A phenylalanine sits in the middle of the binding site on this bacterial DUF86 domain-containing protein, offering an aromatic face among charged helical neighbours. A 65-residue minibinder covers the site with its second and third helices. All structures and effects on binding described here come from computation, not experiment.

Target sequence: MDTALIEKKLAFIQTCVRELKELADPERLAIDVRERRFVEHTLQLAIQAALDAASHWVSARRLGEPETNRALFTMLAEDHVIDRELGETLAAMAGLRNILVHGYQTVNTDKLRDILDHHLGDFERFSAALHASMQYAQRP

Starting binder, the first working design: QRERFARLFEDADDEDKEEARLLFEFIRSPEDEDERDREYARAMLRILRHLLGDEVVEAMLRFFQ

Predicted starting complex, target first:
């Protein structure tokens, strides 16, 4: 298992979350194109880093071949790395990431606001859970 | 560095090229720049420097100038 690679992805997620917490303003999402684009780009990058970390874990634990990016988080929940609710939330974010990457007109700003208001902590919980699982996996 | 980055960029698929262009257009953001717009650009640069390293980001900035 390449724990250094996973640790780098988790550290990058924390940078994204910190920038969102410090600068993003949910009240401006509907009226300020720069605010919306900043939030969209930063979330896309954070979600991709979470997918990358999950992918390395699934591969290293030999949990099977995920059919989609969304399946990665379900597989982590089935491996008891994260609980079911967190897995469902992160899987939904993987779906959002596909929309953000393809440059479709817009993600509904209500969804972006909901993530800023209620789900930045989900990235932190994901990071903590994966850290804990890596610690147990390294035990003799 | 600019020429090396151009080769790597040309090998990326069309979706990755467009994503990179949009990010750098965001960073090099526009004429009507107030302090908050500068803060967004600085934040995105910090994020990208963490992700890619300073050398890659500088090469990308020169490529998209």
């Amino acid at each position: 298992m390449d724990t250094a690679l996973i640790e780098k992805k988790l550290a990058f997620i924390q940078t994204c979350v910190r920038e969102l917490k410090e600068l993003a303003d949910p009240e401006r999402l509907a009226i300020d194109v720069r605010e919306r684009r900043f939030v969209e780009h930063t979330l896309q990058l954070a979600i991709q880093a979470a997918l990358d970390a999950a992918s390395h874990w699934v591969s290293a634990r030999r949990l099977g071949e995920p059919e989609t990016n969304r399946a990665l988080f379900t597989m982590l929940a089935e491996d008891h790395v994260i609980d079911r609710e967190l897995g469902e939330t992160l899987a939904a974010m993987a779906g959002l990431r596909n929309i953000l990457v393809h440059g479709y007109q817009t993600v509904n700003t209500d969804k972006l606001r909901d993530i800023l208001d209620h789900h930045l902590g989900d990235f932190e919980r994901f990071s903590a859970a994966l850290h804990a699982s890596m610690q147990y996996a390294q035990r003799p | 560095q600019r020429e090396r980055f151009a080769r790597l960029f040309e090998d990326a698929d069309d979706e990755d090229k467009e994503e990179a262009r949009l990010l750098f257009e965001f960073i090099r953001s526009p004429e009507d720049e107030d302090e908050r717009d500068r803060e967004y650009a600085r934040a995105m640069l910090r994020i990208l420097r963490h992700l890619l390293g300073d050398e890659v980001v500088e090469a990308m900035l020169r490529f998209f100038q």

## Design 1: E19D, L23I, I47L, H50Q

Binder E19 hydrogen-bonds to target Q44, and binder L23 rests on target H41. I47 meets target F12, E19 and T42, while H50 lies against target A11, F12 and T15. Together, the replacements likely favor complex formation.

D19 and I23 now touch target L45, and L47 settles against target F12, T15 and C16. Q50 keeps histidine's hydrogen bond to T15 and adds one to the A11 backbone. A closer fit along this target helix may explain the gain. All four replacements enter the working design.

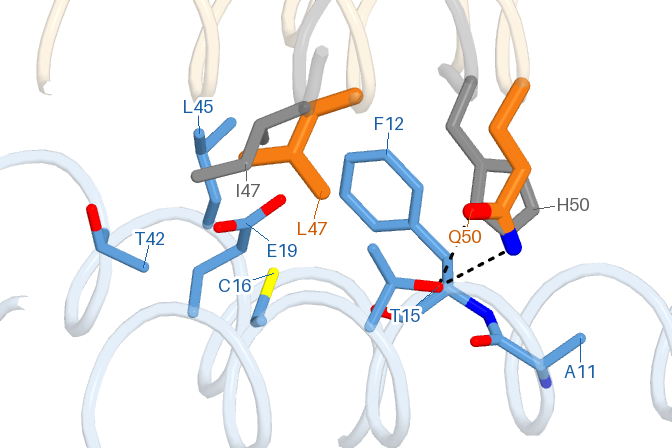
I47L and H50Q near target A11, F12, T15 and C16, with old side chains gray, new ones orange and target residues blue. Throughout, dashed lines are the polar contacts of just the one model drawn; the text counts only contacts that most of the models share.

## Design 2: F26Y, Y40L

Binder F26 lies against target R37, F38 and H41. Y40 covers target R34 and F38 and hydrogen-bonds to E35. Once both replacements are in the sequence, predicted affinity is far lower.

No reliable bound arrangement emerges. Both original rings touch F38, so adding a hydroxyl to one or removing the other may upset the central packing.

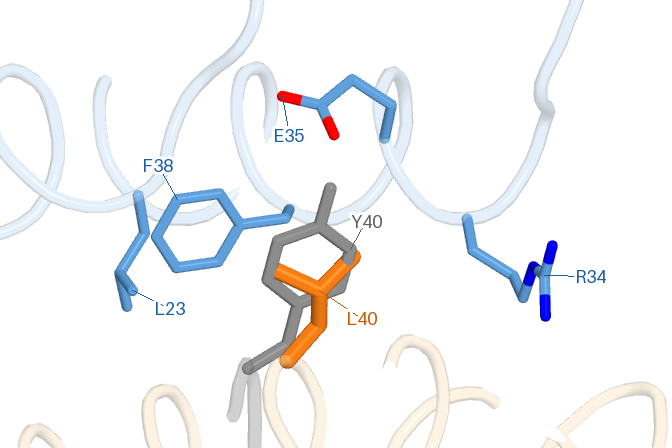
Y40L beside target L23, R34, E35 and F38.

## Design 3: E15N, Q50R

Binder E15 pairs with target K9 and hydrogen-bonds to H56, close to the like-charged D52. Q50 bonds to target A11 and T15. The modelled interaction with this variant suffers greatly.

N15 only grazes target Q48, and R50 lies on target F12 and T15 without glutamine's hydrogen bonds. Losing those bonds plausibly contributes.

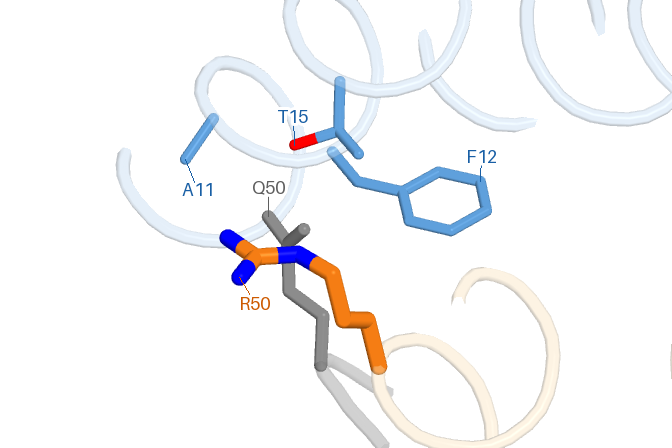
Q50R beside target A11, F12 and T15.

## Design 4: L22A, S29E

Binder L22 spans target H41, Q44 and L45, and S29 hydrogen-bonds to target R37. This pair of replacements is a predicted loss for binding.

E29 gains salt bridges to target R34 and R37, but A22 hardly reaches H41. The new charge pairs apparently cannot repay the lost leucine packing, perhaps because water competes for surface charges.

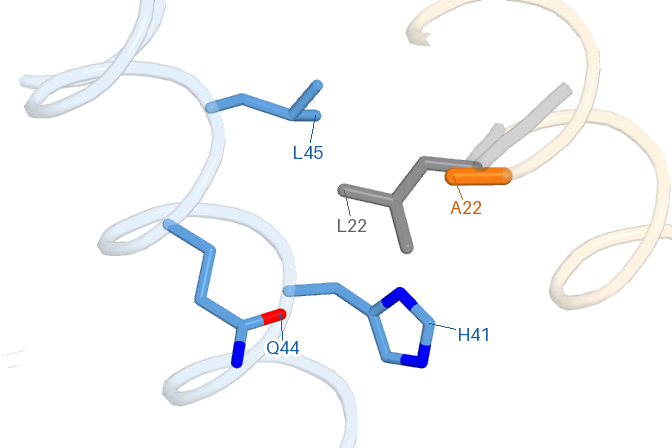
L22A facing target H41, Q44 and L45.

## Design 5: D19L, L22A, R42E, M44H

Binder D19 and L22 both touch target L45, M44 rests on target F38, H41 and T42, and R42 has no lasting partner. The combination likely disfavors complex formation.

L19 spreads over target H41, Q44 and L45, while A22 nearly loses contact. H44 hydrogen-bonds to H41 but leaves T42, and binder E42 stays unengaged. L22A, shared with design 4, is a suspect but is not isolated.

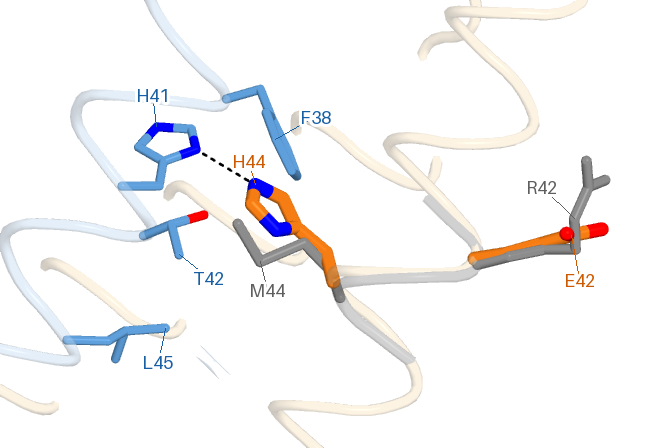
M44H and R42E with target F38, H41, T42 and L45.

## Design 6: E31D, A43K

Binder loop residue E31 brushes target R34, while A43 nestles against target E19 and F38. With these replacements in place, affinity is expected to be much lower.

The binder's placement becomes uncertain. Lysine could in principle pair with target E19, but a space that suits alanine may be too small for it.

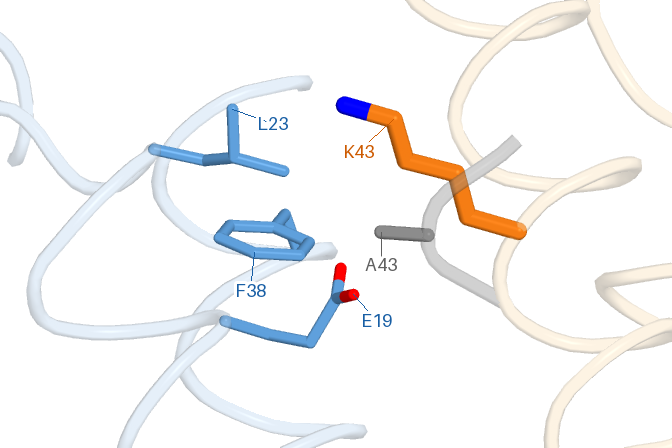
A43K among target E19, L23 and F38.

## Design 7: E25D, R36Y, E39Q, Q50R

Binder E25 touches target H41, R36 forms salt bridges with target D25 and E35, E39 skims target L23, and Q50 bonds to target A11 and T15. The predicted interaction suffers severely.

There is no dependable complex to inspect. Removing R36's charge or Q50's amide could each take away useful polar contacts.

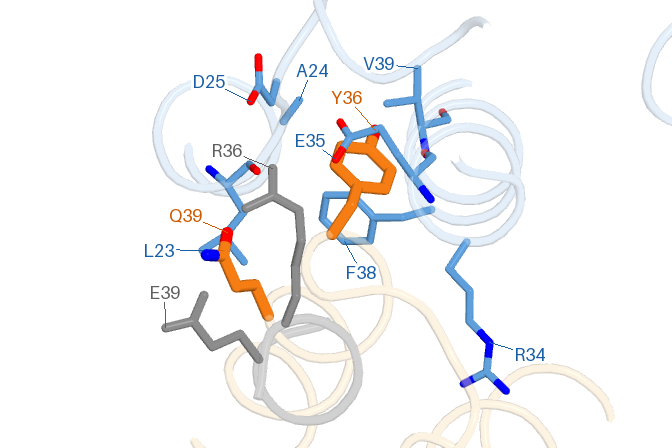
R36Y and E39Q, laid onto the earlier design's pose, near target L23, D25, E35 and F38.

## Design 8: E15Y, D16Q, P30H, A43W

Binder E15 pairs with target K9, and D16 with both K8 and K9. P30 grazes target R34, and A43 sits against target E19 and F38. The set is a large computed loss for binding.

The new contacts cannot be trusted. Tryptophan at 43 may crowd F38, as suspected for lysine.

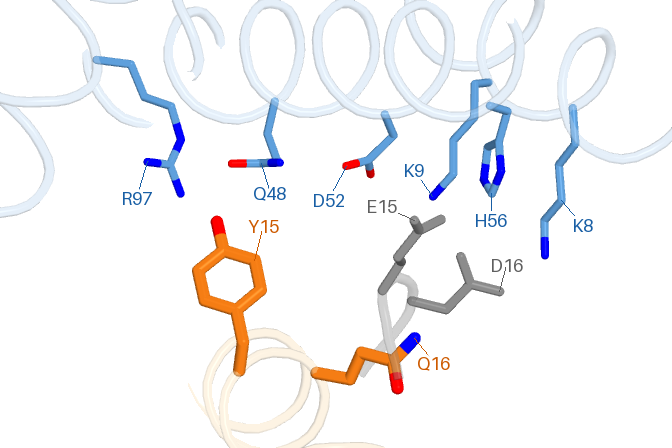
E15Y and D16Q, overlaid on the earlier design's pose, near target K8, K9, D52 and H56.

## Design 9: D19G, L22T, S29W, Q50V

Binder D19 and L22 cover target L45, S29 bonds to target R37, and Q50 to target A11 and T15. These replacements likely disfavor complex formation strongly.

W29 leans on target R34 and R37, but G19 and T22 scarcely reach the target, and V50 retains only F12. Thinner packing and missing hydrogen bonds probably add up.

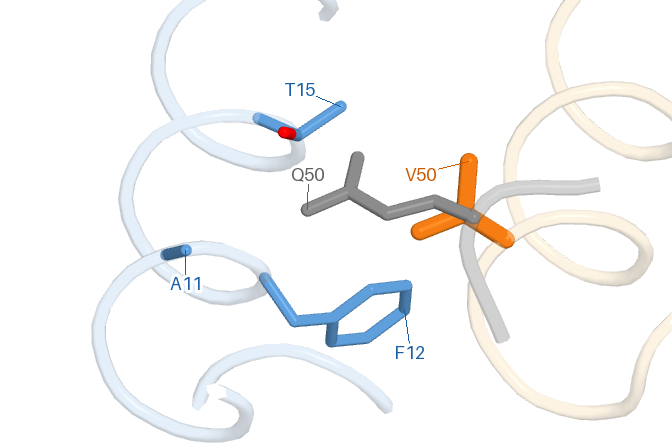
Q50V next to target A11, F12 and T15.

## Design 10: L22S, F26Y, D32W, A43Y

Binder L22 and F26 share target H41, F26 and A43 share target F38, and binder D32 makes no persistent contact. Once all four are replaced, predicted affinity falls steeply.

No convincing binding geometry is found. Positions 22, 26 and 43 all figured in earlier losses, so lost nonpolar surface and crowding near F38 are both plausible causes.

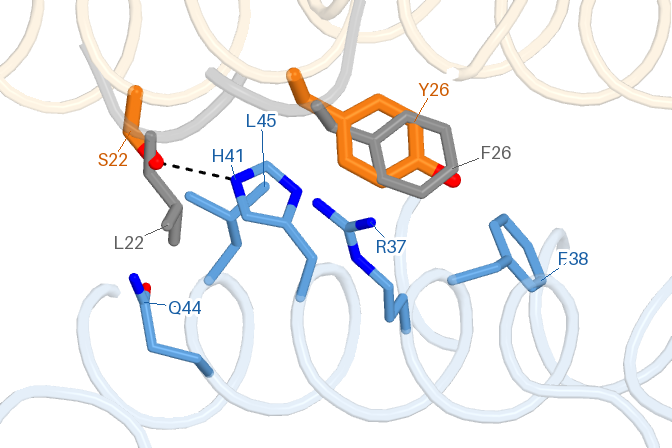
F26Y and L22S against target R37, F38, H41, Q44 and L45.

## Design 11: E15G, Q50L

Binder E15 contacts target K9, D52 and H56, while Q50 contacts target A11, F12 and T15. The computed interaction with this variant suffers.

G15 loses steady contact. L50 still covers F12 and T15, but its side chain cannot hydrogen-bond, which suggests that packing alone is insufficient here. Glycine may also loosen the binder's helix.

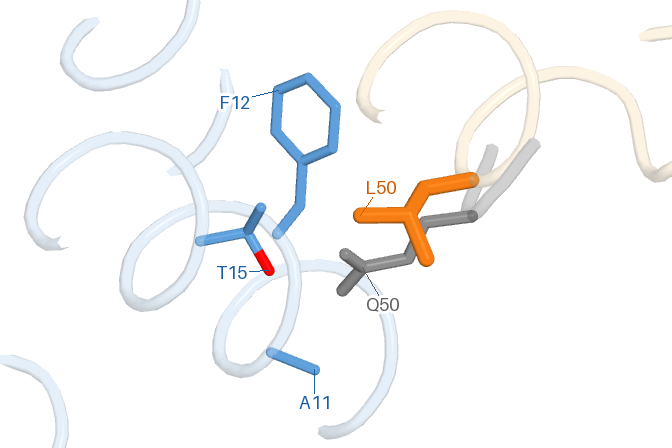
Q50L alongside target A11, F12 and T15.

## Design 12: E15S, D16T

Between them, binder E15 and D16 make salt bridges to target K8 and K9. Replacing both is predicted to be roughly binding-neutral.

S15 touches target Q48 and hydrogen-bonds to D52, while T16 just brushes K9. Trading repulsion from D52 for a hydrogen bond may offset the lost bridges, or they may contribute little. The working design stays as it is.

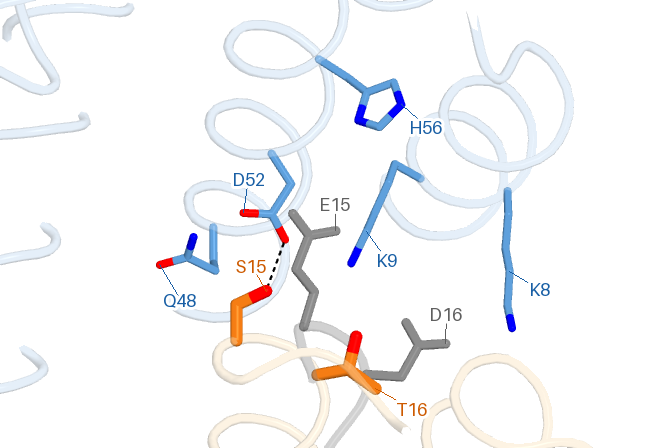
E15S and D16T near target K8, K9, Q48 and D52.

## Design 13: I23L, Q50I

Binder I23 rests on target L45, and Q50 bonds to target A11 and T15. The pair likely disfavors complex formation by a wide margin.

The bound position is left unresolved. Since the starting binder also has leucine at 23, suspicion falls more on isoleucine at 50, another side chain unable to hydrogen-bond.

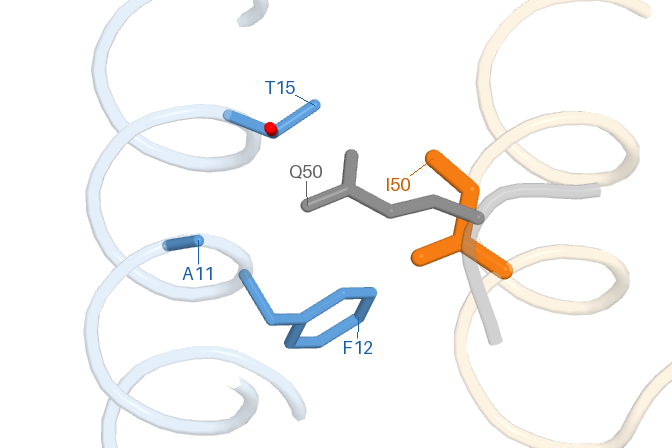
Q50I by target A11, F12 and T15.

## Design 14: R36S, E39D, Y40H, L47Y

Binder R36 and Y40 both engage target E35, E39 grazes target L23, and L47 fits against target F12, T15 and C16. With all four replaced, expected affinity is far lower.

Without a credible complex, the cause is conjecture. Serine gives up R36's salt bridges, histidine offers F38 a smaller ring, and tyrosine may overfill leucine's space.

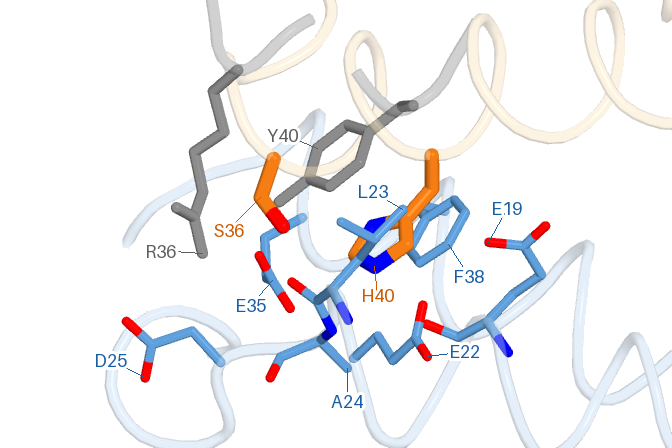
Y40H and R36S, placed on the earlier design's pose, near target L23, D25, E35 and F38.

## Design 15: D16E, D32N, D37K, A43L

Binder D16 pairs with target K8 and K9, D37 lies against target R34, and A43 meets target E19 and F38. Binder D32 has no regular partner. The modelled interaction suffers heavily.

The binder cannot be placed with confidence. Its K37 may repel target R34, and leucine is yet another enlargement at 43.

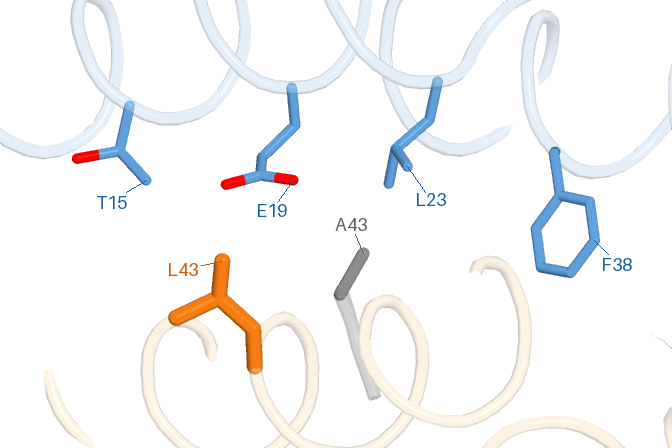
A43L amid target T15, E19, L23 and F38.

## Design 16: L22S, P30D, E31A, L51S

Binder L22 covers target H41, Q44 and L45, and P30 and E31 skim target R34. L51 touches target F12 and bonds through its backbone to K8. These replacements are a large predicted loss for binding.

S22 and D30 make only glancing contact, and A31 has no steady partner. S51 still reaches F12 but loses the K8 bond. Exchanging two leucines for small polar residues probably buries less nonpolar surface.

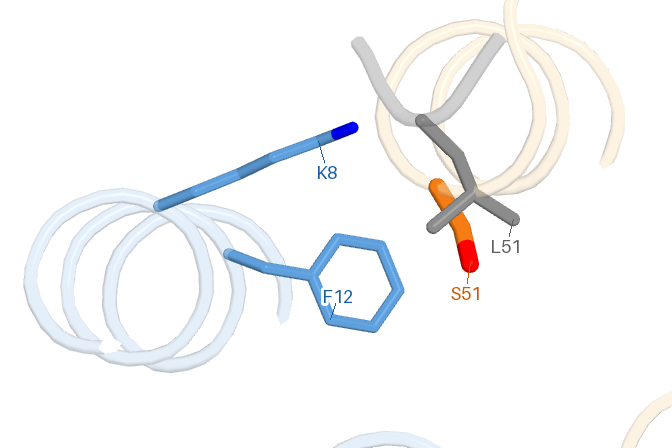
L51S near target K8 and F12.

## Design 17: R46Y, L51V

Binder R46 forms a salt bridge with target E19, and L51 contacts target K8 and F12. Replacing them likely works strongly against complex formation.

Y46 lies on target T15 instead, and V51 keeps only F12. The lost charge pair may matter, as may valine's shorter reach and poorer fit in helices.

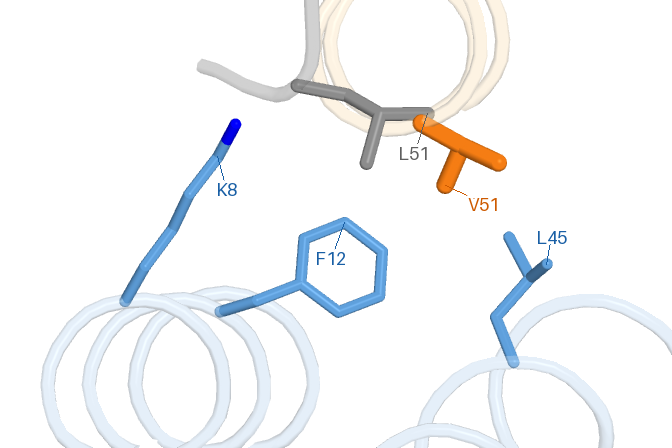
L51V with target K8, F12 and L45.

## Design 18: D19L, P30A

Binder D19 holds a negative charge against target L45 and near target D52, while P30 brushes target R34. Once both replacements are in the sequence, predicted affinity is higher.

L19 lies across target Q44 and L45, and A30 remains marginal. Binder E15 leaves target K9 and D52 for R97 and V101, and I23 gains target H41. Nonpolar packing and relief of repulsion plausibly help, though a loop effect from A30 cannot be excluded. In design 5, the accompanying replacements may have masked a benefit from D19L. Both replacements join the working design.

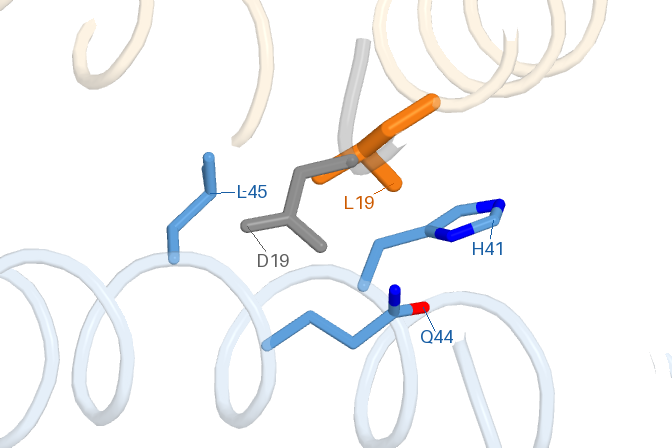
D19L beside target H41, Q44 and L45, with the old binder laid onto the new pose.

## Design 19: L19F, L22M, E39D, Y40F

Binder L19 covers target Q44 and L45, L22 now only grazes target H41, and E39 rests on target L23. Y40 touches target R34 and F38 and hydrogen-bonds to E35. The predicted interaction is essentially unaffected.

F19 extends to target Q48, M22 meets H41 and L45, and D39 withdraws from L23. F40 loses the hydrogen bond but keeps its packing and adds target L23. Gains and losses may cancel, and none of these replacements is kept.

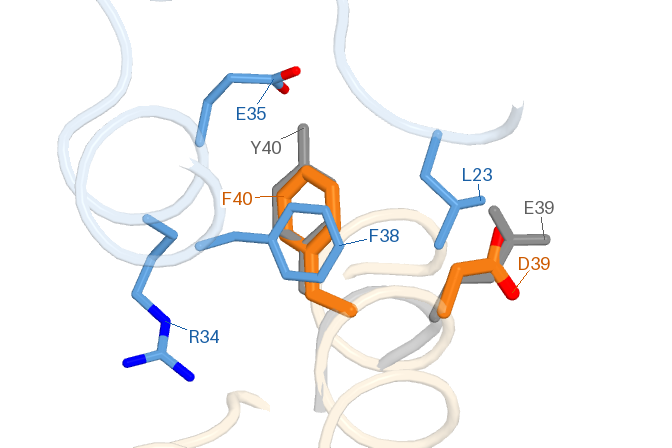
Y40F and E39D near target L23, R34, E35 and F38.

## What this target wants

Design 18 has the best predicted binding, differing from the start by E19L, L23I, P30A, I47L and H50Q.

Final sequence: QRERFARLFEDADDEDKELARLIFEFIRSAEDEDERDREYARAMLRLLRQLLGDEVVEAMLRFFQ

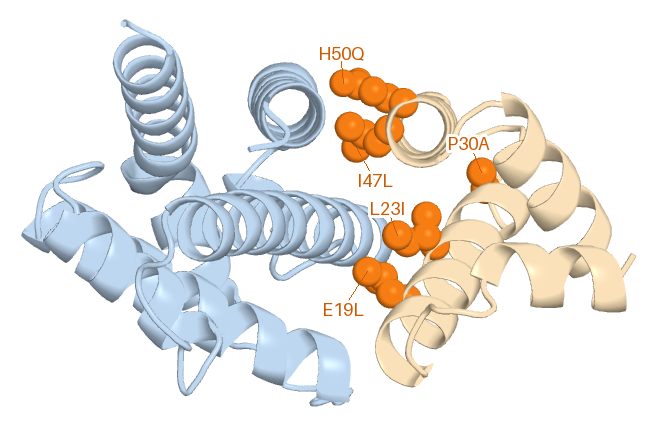
The whole final complex, with the target pale blue, the binder pale orange and side chains that differ from the start as orange spheres.

Because replacements always came in groups, preferences at single positions are inferences. Around target F38, the predictions favor binder F26, M44, a small alanine at 43 and a six-membered aromatic ring at 40, whose hydroxyl may be dispensable. At target F12 and T15, they favor leucines at binder 47 and 51 and a hydrogen-bonding glutamine at 50. Along target H41, Q44 and L45, they favor substantial nonpolar side chains at binder 19, 22 and 23.

Complementary charges border this packing, with binder R46 facing target E19 and binder D37 facing target R34. Binder E15 and D16 pair with target R97, although small polar residues were tolerated there in an earlier background.

The predictions argue against enlarging binder position 43, shrinking 22 or 51, adding a hydroxyl at 26, giving up the hydrogen bond at 50, or removing the native charges at 36, 37 and 46.